Student: The target is the KEOPS complex Pcc1-like subunit from a Candidatus Bathyarchaeota archaeon: MSTKELRKITVEIPFKNEDTALIIYKSILPEITNKKSRRNQVKAKIKNNKIILAFYSRKTTMIRALCNSYIRWILSIVKVLEVLSQ

The starting nanobody, numbered sequentially along its chain, is: EVQLVESGGGLVQAGGSLRLSCAASGSISGTFIMGWYRQAPGKQRVVVASIFGSDVTAYSNSVKGRFTISRDNAKNTVYLQMNSLKPEDTAVYYCWLMDLSSNDYWGQGTQVTVSS

Backbone model:
Amino acid sequence: MSTKELRKITVEIPFKNEDTALIIYKSILPEITNKKSRRNQVKAKIKNNKIILAFYSRKTTMIRALCNSYIRWILSIVKVLEVLSQ
Amino acid sequence: EVQLVESGGGLVQAGGSLRLSCAASGSISGTFIMGWYRQAPGKQRVVVASIFGSDVTAYSNSVKGRFTISRDNAKNTVYLQMNSLKPEDTAVYYCWLMDLSSNDYWGQGTQVTVSS
Repeated sequence: MSTKELRKITVEIPFKNEDTALIIYKSILPEITNKKSRRNQVKAKIKNNKIILAFYSRKTTMIRALCNSYIRWILSIVKVLEVLSQ
Repeated sequence: EVQLVESGGGLVQAGGSLRLSCAASGSISGTFIMGWYRQAPGKQRVVVASIFGSDVTAYSNSVKGRFTISRDNAKNTVYLQMNSLKPEDTAVYYCWLMDLSSNDYWGQGTQVTVSS
């Protein structure tokens, strides 16, 4: 019986400044540490003005769905921050 | 499915204070952000304050220093403390929640009227 390989996608997202990156990182961190999500793992690191997301799953369709969900949410938060700064 | 219920609006004299509350109920899965929008007569609904996670906040320039958003995560409740109120703060204030799927949820709105 063969073992299925765990697939990985890494996304680096640069932000305007470190404060924006920190807000985004803190917004996603609770979901990443949620035990209910460990079957399809998401890991995040923050480095200066960048967030590095890593998505792991045995199914490519699940990786695509996870990546899309997080990117869409991050973009929505960025839009809120942009409106607030005007 | 999420329901948001605002309270705490009313009539207040300029320079006064009000505290708005918004309780979220229903099926909230995963992380979410909350905030307050307002809509003045004849204008678009705009965000005035948002809270991300448990303690990261951002404010519009028009309310910064006067309004404070806070959250009680145990109760899924967000508050807006509004101090030094001005007539231009007169609006319907809406509680807002966005979940991880980027779905928006809105309360019914609560009227805040600031008299000169």

Tutor: All structures and binding effects here are computed predictions, not measurements.

Student: The first step combines I33P in the binder's CDR1 with F52L in CDR2. I33 rests on target W73, and F52 on target I23, I77 and L81. What happens?

Tutor: The pair is predicted to bind more weakly, so the starting design remains the reference, our best so far. P33 still meets W73, but L52 keeps only L81. The smaller leucine may underfill a hydrophobic patch, although proline could also disturb its loop.

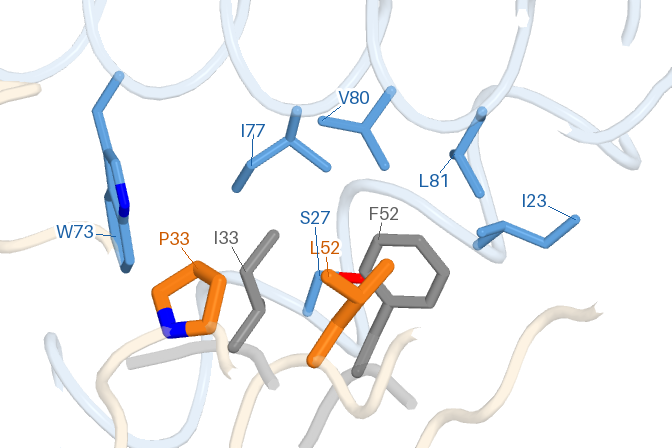
F52L and I33P near target I23, W73, I77 and L81, with old side chains gray, new ones orange and target residues blue. The close-ups each come from a single predicted structure, whose polar contacts are dashed; only those that persist from model to model count as bonds in the text.

Student: What about F32L in CDR1, where the phenylalanine only grazes target W73?

Tutor: It comes out far ahead in the prediction and becomes the reference. L32 nestles against target W73 and I77. Binder I33 gains target S76, the backbone of binder L100 hydrogen bonds to W73, and binder S102 bonds to target R72, while binder T31 lets go of target E31 and binder M98 leaves W73. Leucine probably fits better than the rigid ring, letting the loops resettle.

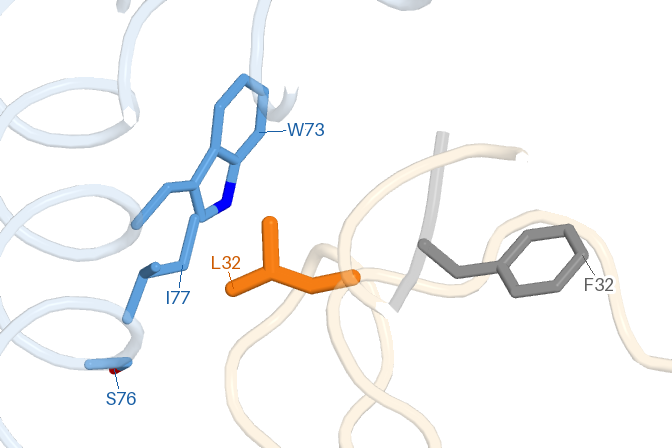
F32L beside target W73, S76 and I77.

Student: In CDR3, S102 now has that hydrogen bond to target R72. How does S102F fare?

Tutor: Predicted binding is about the same, and the reference keeps serine. F102 lies against target S69, R72 and W73, but the serine's bond goes, and binder L100 loses its contact with target E31 and its backbone bond to W73. Gains and losses may cancel.

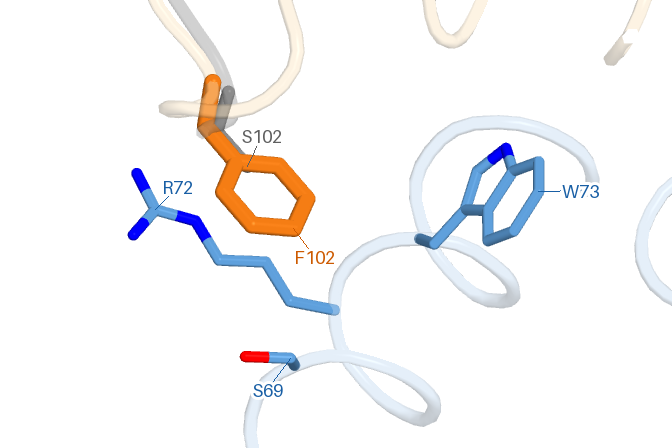
S102F with target S69, R72 and W73.

Student: L100 in CDR3 touches target E31 and W73, besides making that backbone bond. And with L100I?

Tutor: The design is predicted to bind more weakly, so leucine stays. I100 retains the backbone bond but packs against neither residue. Isoleucine branches closer to the backbone, which may put its bulk in the wrong place.

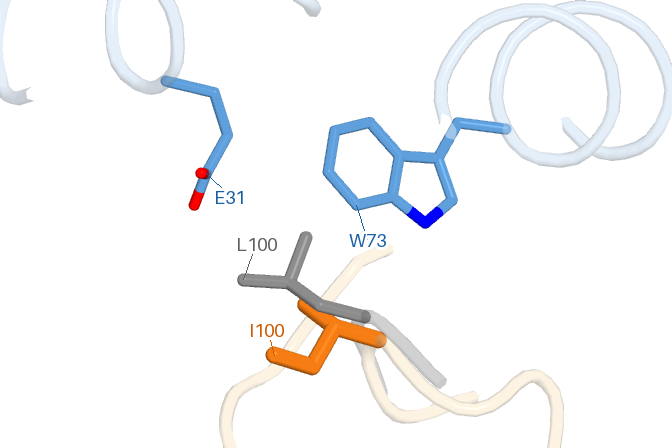
L100I near target E31 and W73.

Student: A58 in CDR2 sits at the fringe of target L81 and L84. What does A58V do?

Tutor: It falls behind in the prediction and is dropped. Valine reaches both leucines, yet binder L32 loses target I77, and binder L100 loses target E31 and its bond to W73. Added bulk here may nudge the other loops out of position.

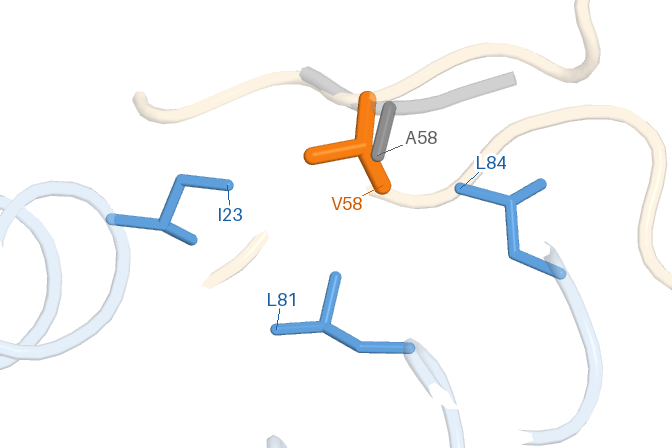
A58V with target I23, L81 and L84.

Student: Its neighbor Y59 just brushes target L84. How about Y59E?

Tutor: The prediction is essentially unchanged, and tyrosine is kept. E59 is equally peripheral, though binder N61 gains a hydrogen bond to the backbone of target S85. This side chain seems to contribute little.

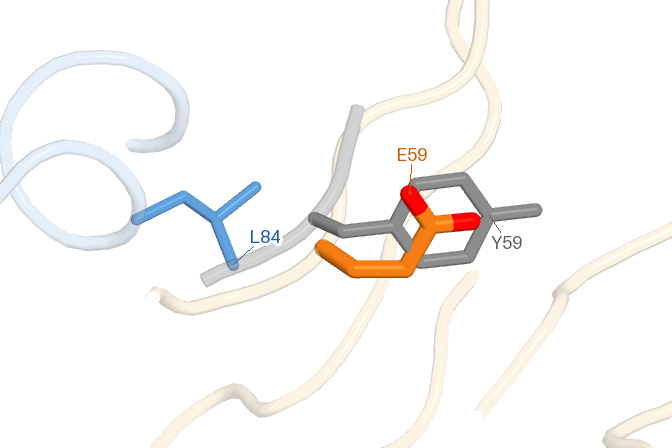
Y59E beside target L84.

Student: In the reference, F52 of CDR2 covers target I77, V80 and L81. What follows from F52I?

Tutor: Binding is predicted to be far weaker, so F52 stays. The variant has no reliable pose from which to read contacts. Together with the earlier leucine variant, this suggests the patch needs the broad aromatic ring, and that being hydrophobic is not enough.

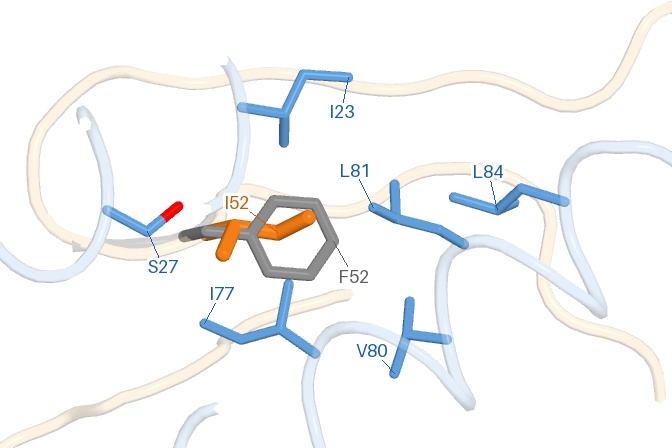
F52I with target I23, I77, V80 and L81.

Student: Next door, G53 makes only glancing contact with target S27. What comes of G53I?

Tutor: It comes out far behind in the prediction and is discarded. I53 presses on target S27 and E31, while binder L32 loses target I77 and binder L100 loses E31. Glycine may permit a close approach or a backbone turn that isoleucine cannot.

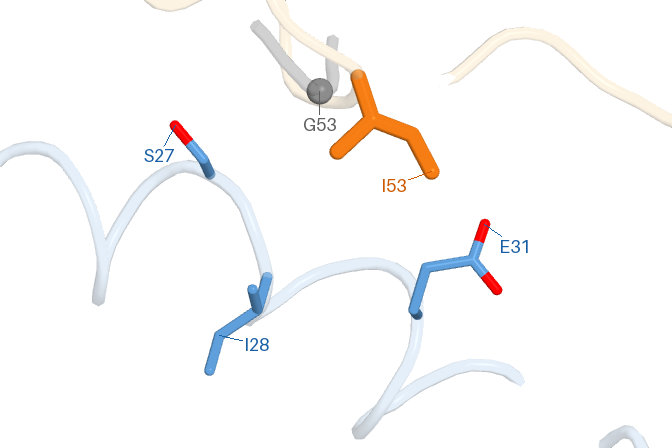
G53I beside target S27, I28 and E31.

Student: Back in CDR1, I33 lies against target S76 and I77. What is the result of I33L?

Tutor: Weaker binding is predicted, and I33 remains. L33 only skims target S76, I77 and V80, and binder L32 loses I77 too. The two side chains are the same size, so isoleucine's shape probably suits this helix surface better.

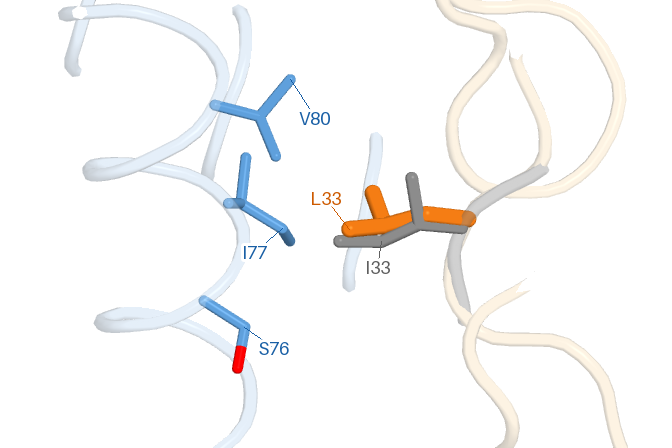
I33L near target S76, I77 and V80.

Student: Now Y59F and L100F together. Y59 is at the edge of target L84, while L100 touches target E31 and W73 and bonds to W73 through its backbone.

Tutor: That pair ends up behind in the prediction, and neither is kept. F59 remains marginal. F100 spreads over target E31, S69, Y70 and W73, and binder T31 hydrogen bonds to E31. However, the backbone bond at 100 goes, binder L32 loses W73 and I77, and binder I33 loses S76. The ring may gain its contacts at their expense, though Y59F isn't tested alone.

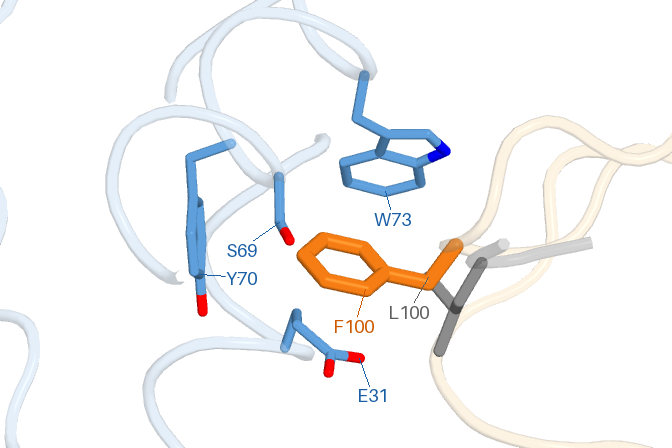
L100F with target E31, S69, Y70 and W73.

Student: Suppose Y59F is paired with L100T instead, starting from those same reference contacts?

Tutor: This version is predicted to bind much more weakly and is set aside. F59 again hardly meets target L84, and T100 has no stable contact with the target. Since both pairs share Y59F, the larger drop points to threonine, probably too short to reach E31 and W73.

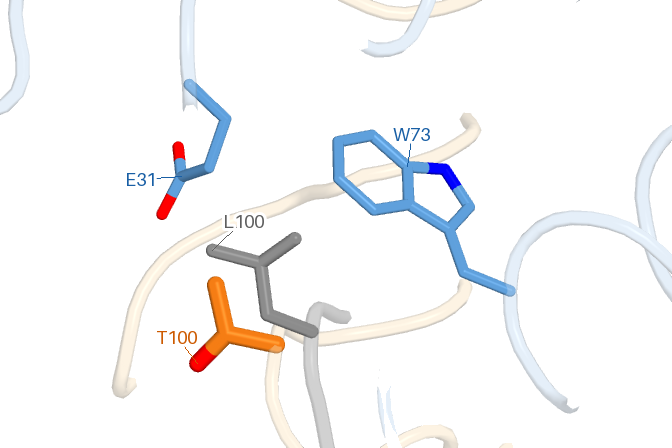
L100T near target E31 and W73.

Student: In CDR2, G53 grazes target S27, and V56 rests on target I23 and K26. What do G53S and V56E do together?

Tutor: They come out behind in the prediction, leaving the reference as it is. S53 hydrogen bonds to the backbone of S27, and E56 keeps valine's contacts while adding a salt bridge to K26. Binder S102 loses its bond to target R72. The new polar bonds may not repay the cost of shedding water, or losing glycine may hurt; this step can't separate the two substitutions.

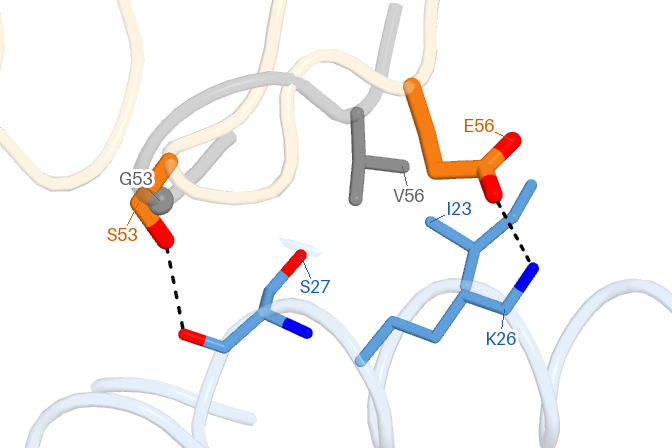
V56E and G53S with target I23, K26 and S27.

Student: S54, also in CDR2, scarcely touches target P30. How does S54R turn out?

Tutor: It is predicted to bind more tightly, giving a new reference. R54 packs against P30, with no other contact changes. No salt bridge appears, so the benefit plausibly comes from the long side chain lying against the proline ring.

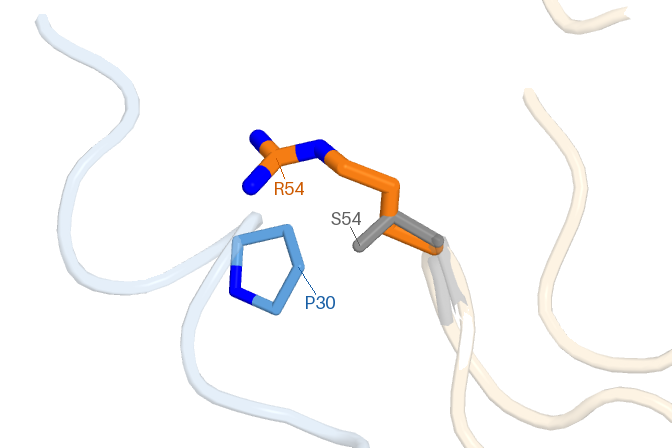
S54R beside target P30.

Student: Then L100Y with S102F in CDR3. L100 touches target E31 and W73, with backbone bonds to target R72 and W73, and S102 hydrogen bonds to R72.

Tutor: The prediction puts this pair ahead, and both are carried forward. Y100 packs on E31 and hydrogen bonds to it, while F102 covers target S69, R72 and W73. Binder L32 trades its contact with target I77 for a backbone bond to W73, and framework V46 reaches target V83. Tyrosine's hydroxyl may suit the acidic E31 in a way phenylalanine cannot. S102F was neutral earlier, but L100Y isn't tested alone, so the credit belongs to the pair.

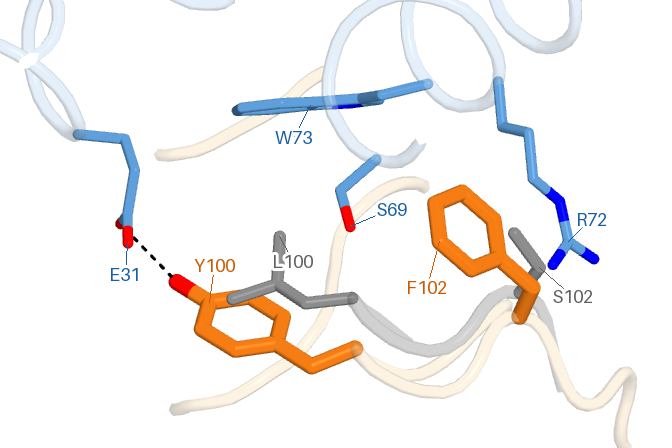
L100Y and S102F with target E31, S69, R72 and W73.

Student: G53 in CDR2 now lightly touches target S27 and W73. What about G53Y?

Tutor: Far weaker binding is predicted, so glycine stays. Y53 packs on both, but binder Y100 loses its bond to target E31, binder L32 its bond to W73, and binder F102 its contact with target S69. As with isoleucine, a side chain here seems to dislodge more useful contacts.

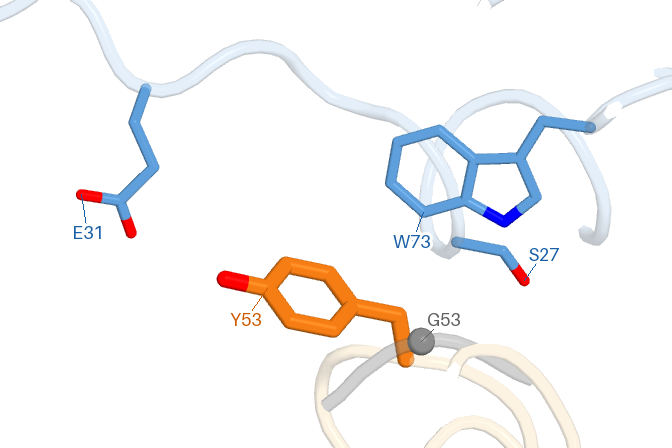
G53Y near target S27, E31 and W73.

Student: Take S50R with Y59P in CDR2. S50 is only just in reach of target V80, as Y59 is of target L84.

Tutor: They land far behind in the prediction and are not adopted. No dependable pose emerges, so contacts can't explain it. Arginine might force a bulky charge against a hydrophobic surface, or proline might distort the binder's strand.

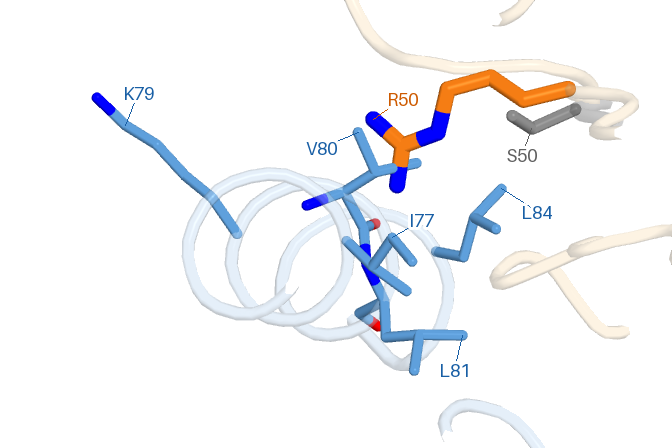
S50R laid onto the earlier design's pose, near target I77, K79, V80, L81 and L84.

Student: And G53L with F102S? G53 in CDR2 skims target S27 and W73, while F102 in CDR3 lies on target S69, R72 and W73.

Tutor: The variant is predicted to bind far more weakly, and the reference stands. L53 meets S27, while S102 only brushes target R72 and S76. Binder Y100 gains contact with W73, but binder L32 loses its bond there, and binder V46 leaves target V83. Either substitution could contribute, although the loss fits the pattern at 53.

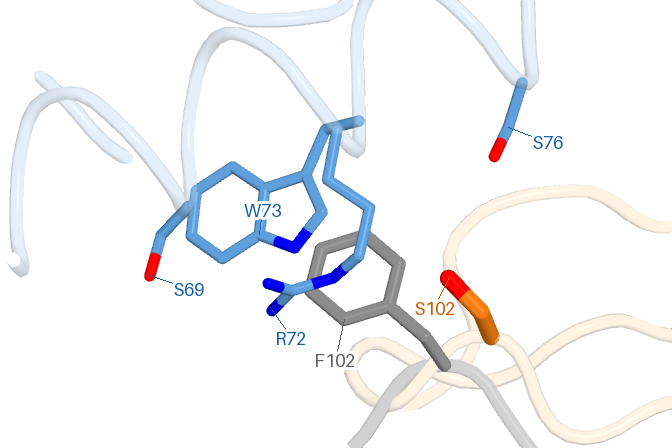
F102S with target S69, R72, W73 and S76.

Student: Which design is best overall?

Tutor: The one carrying F32L, S54R, L100Y and S102F. It is predicted to bind far more tightly than the start, and its modelled interface is confident: EVQLVESGGGLVQAGGSLRLSCAASGSISGTLIMGWYRQAPGKQRVVVASIFGRDVTAYSNSVKGRFTISRDNAKNTVYLQMNSLKPEDTAVYYCWLMDYSFNDYWGQGTQVTVSS

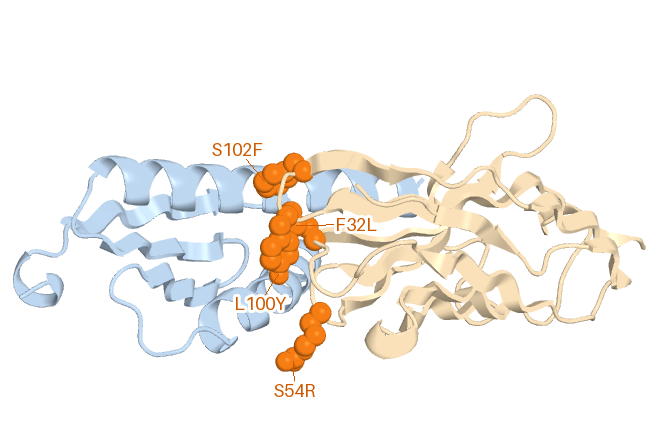
The whole final complex, with the target pale blue, the binder pale orange and side chains that differ from the start as orange spheres.

Student: So what does this target want from a binder?

Tutor: The predictions favor close, mostly hydrophobic packing on its helices. That means leucine at binder 32 against target W73, isoleucine at 33 against target S76 and I77, and phenylalanine at 52 over target I23, I77, V80 and L81. Binder V46, V47, S60 and W96 cover the target's V80, V83 and L84, and binder M98 meets target S76, though none of these was varied.

Around that core, they favor arginine at binder 54 on target P30, valine at 56 by target K26 and S27, and tyrosine at 100 bonding to target E31, paired with phenylalanine at 102 over target S69, R72 and W73.

They favor keeping glycine at 53 and alanine at 58, and avoiding smaller aliphatic residues at 52, isoleucine or threonine at 100, and the combination of arginine at 50 with proline at 59. A new contact or salt bridge is no guarantee of tighter predicted binding, so check what it displaces.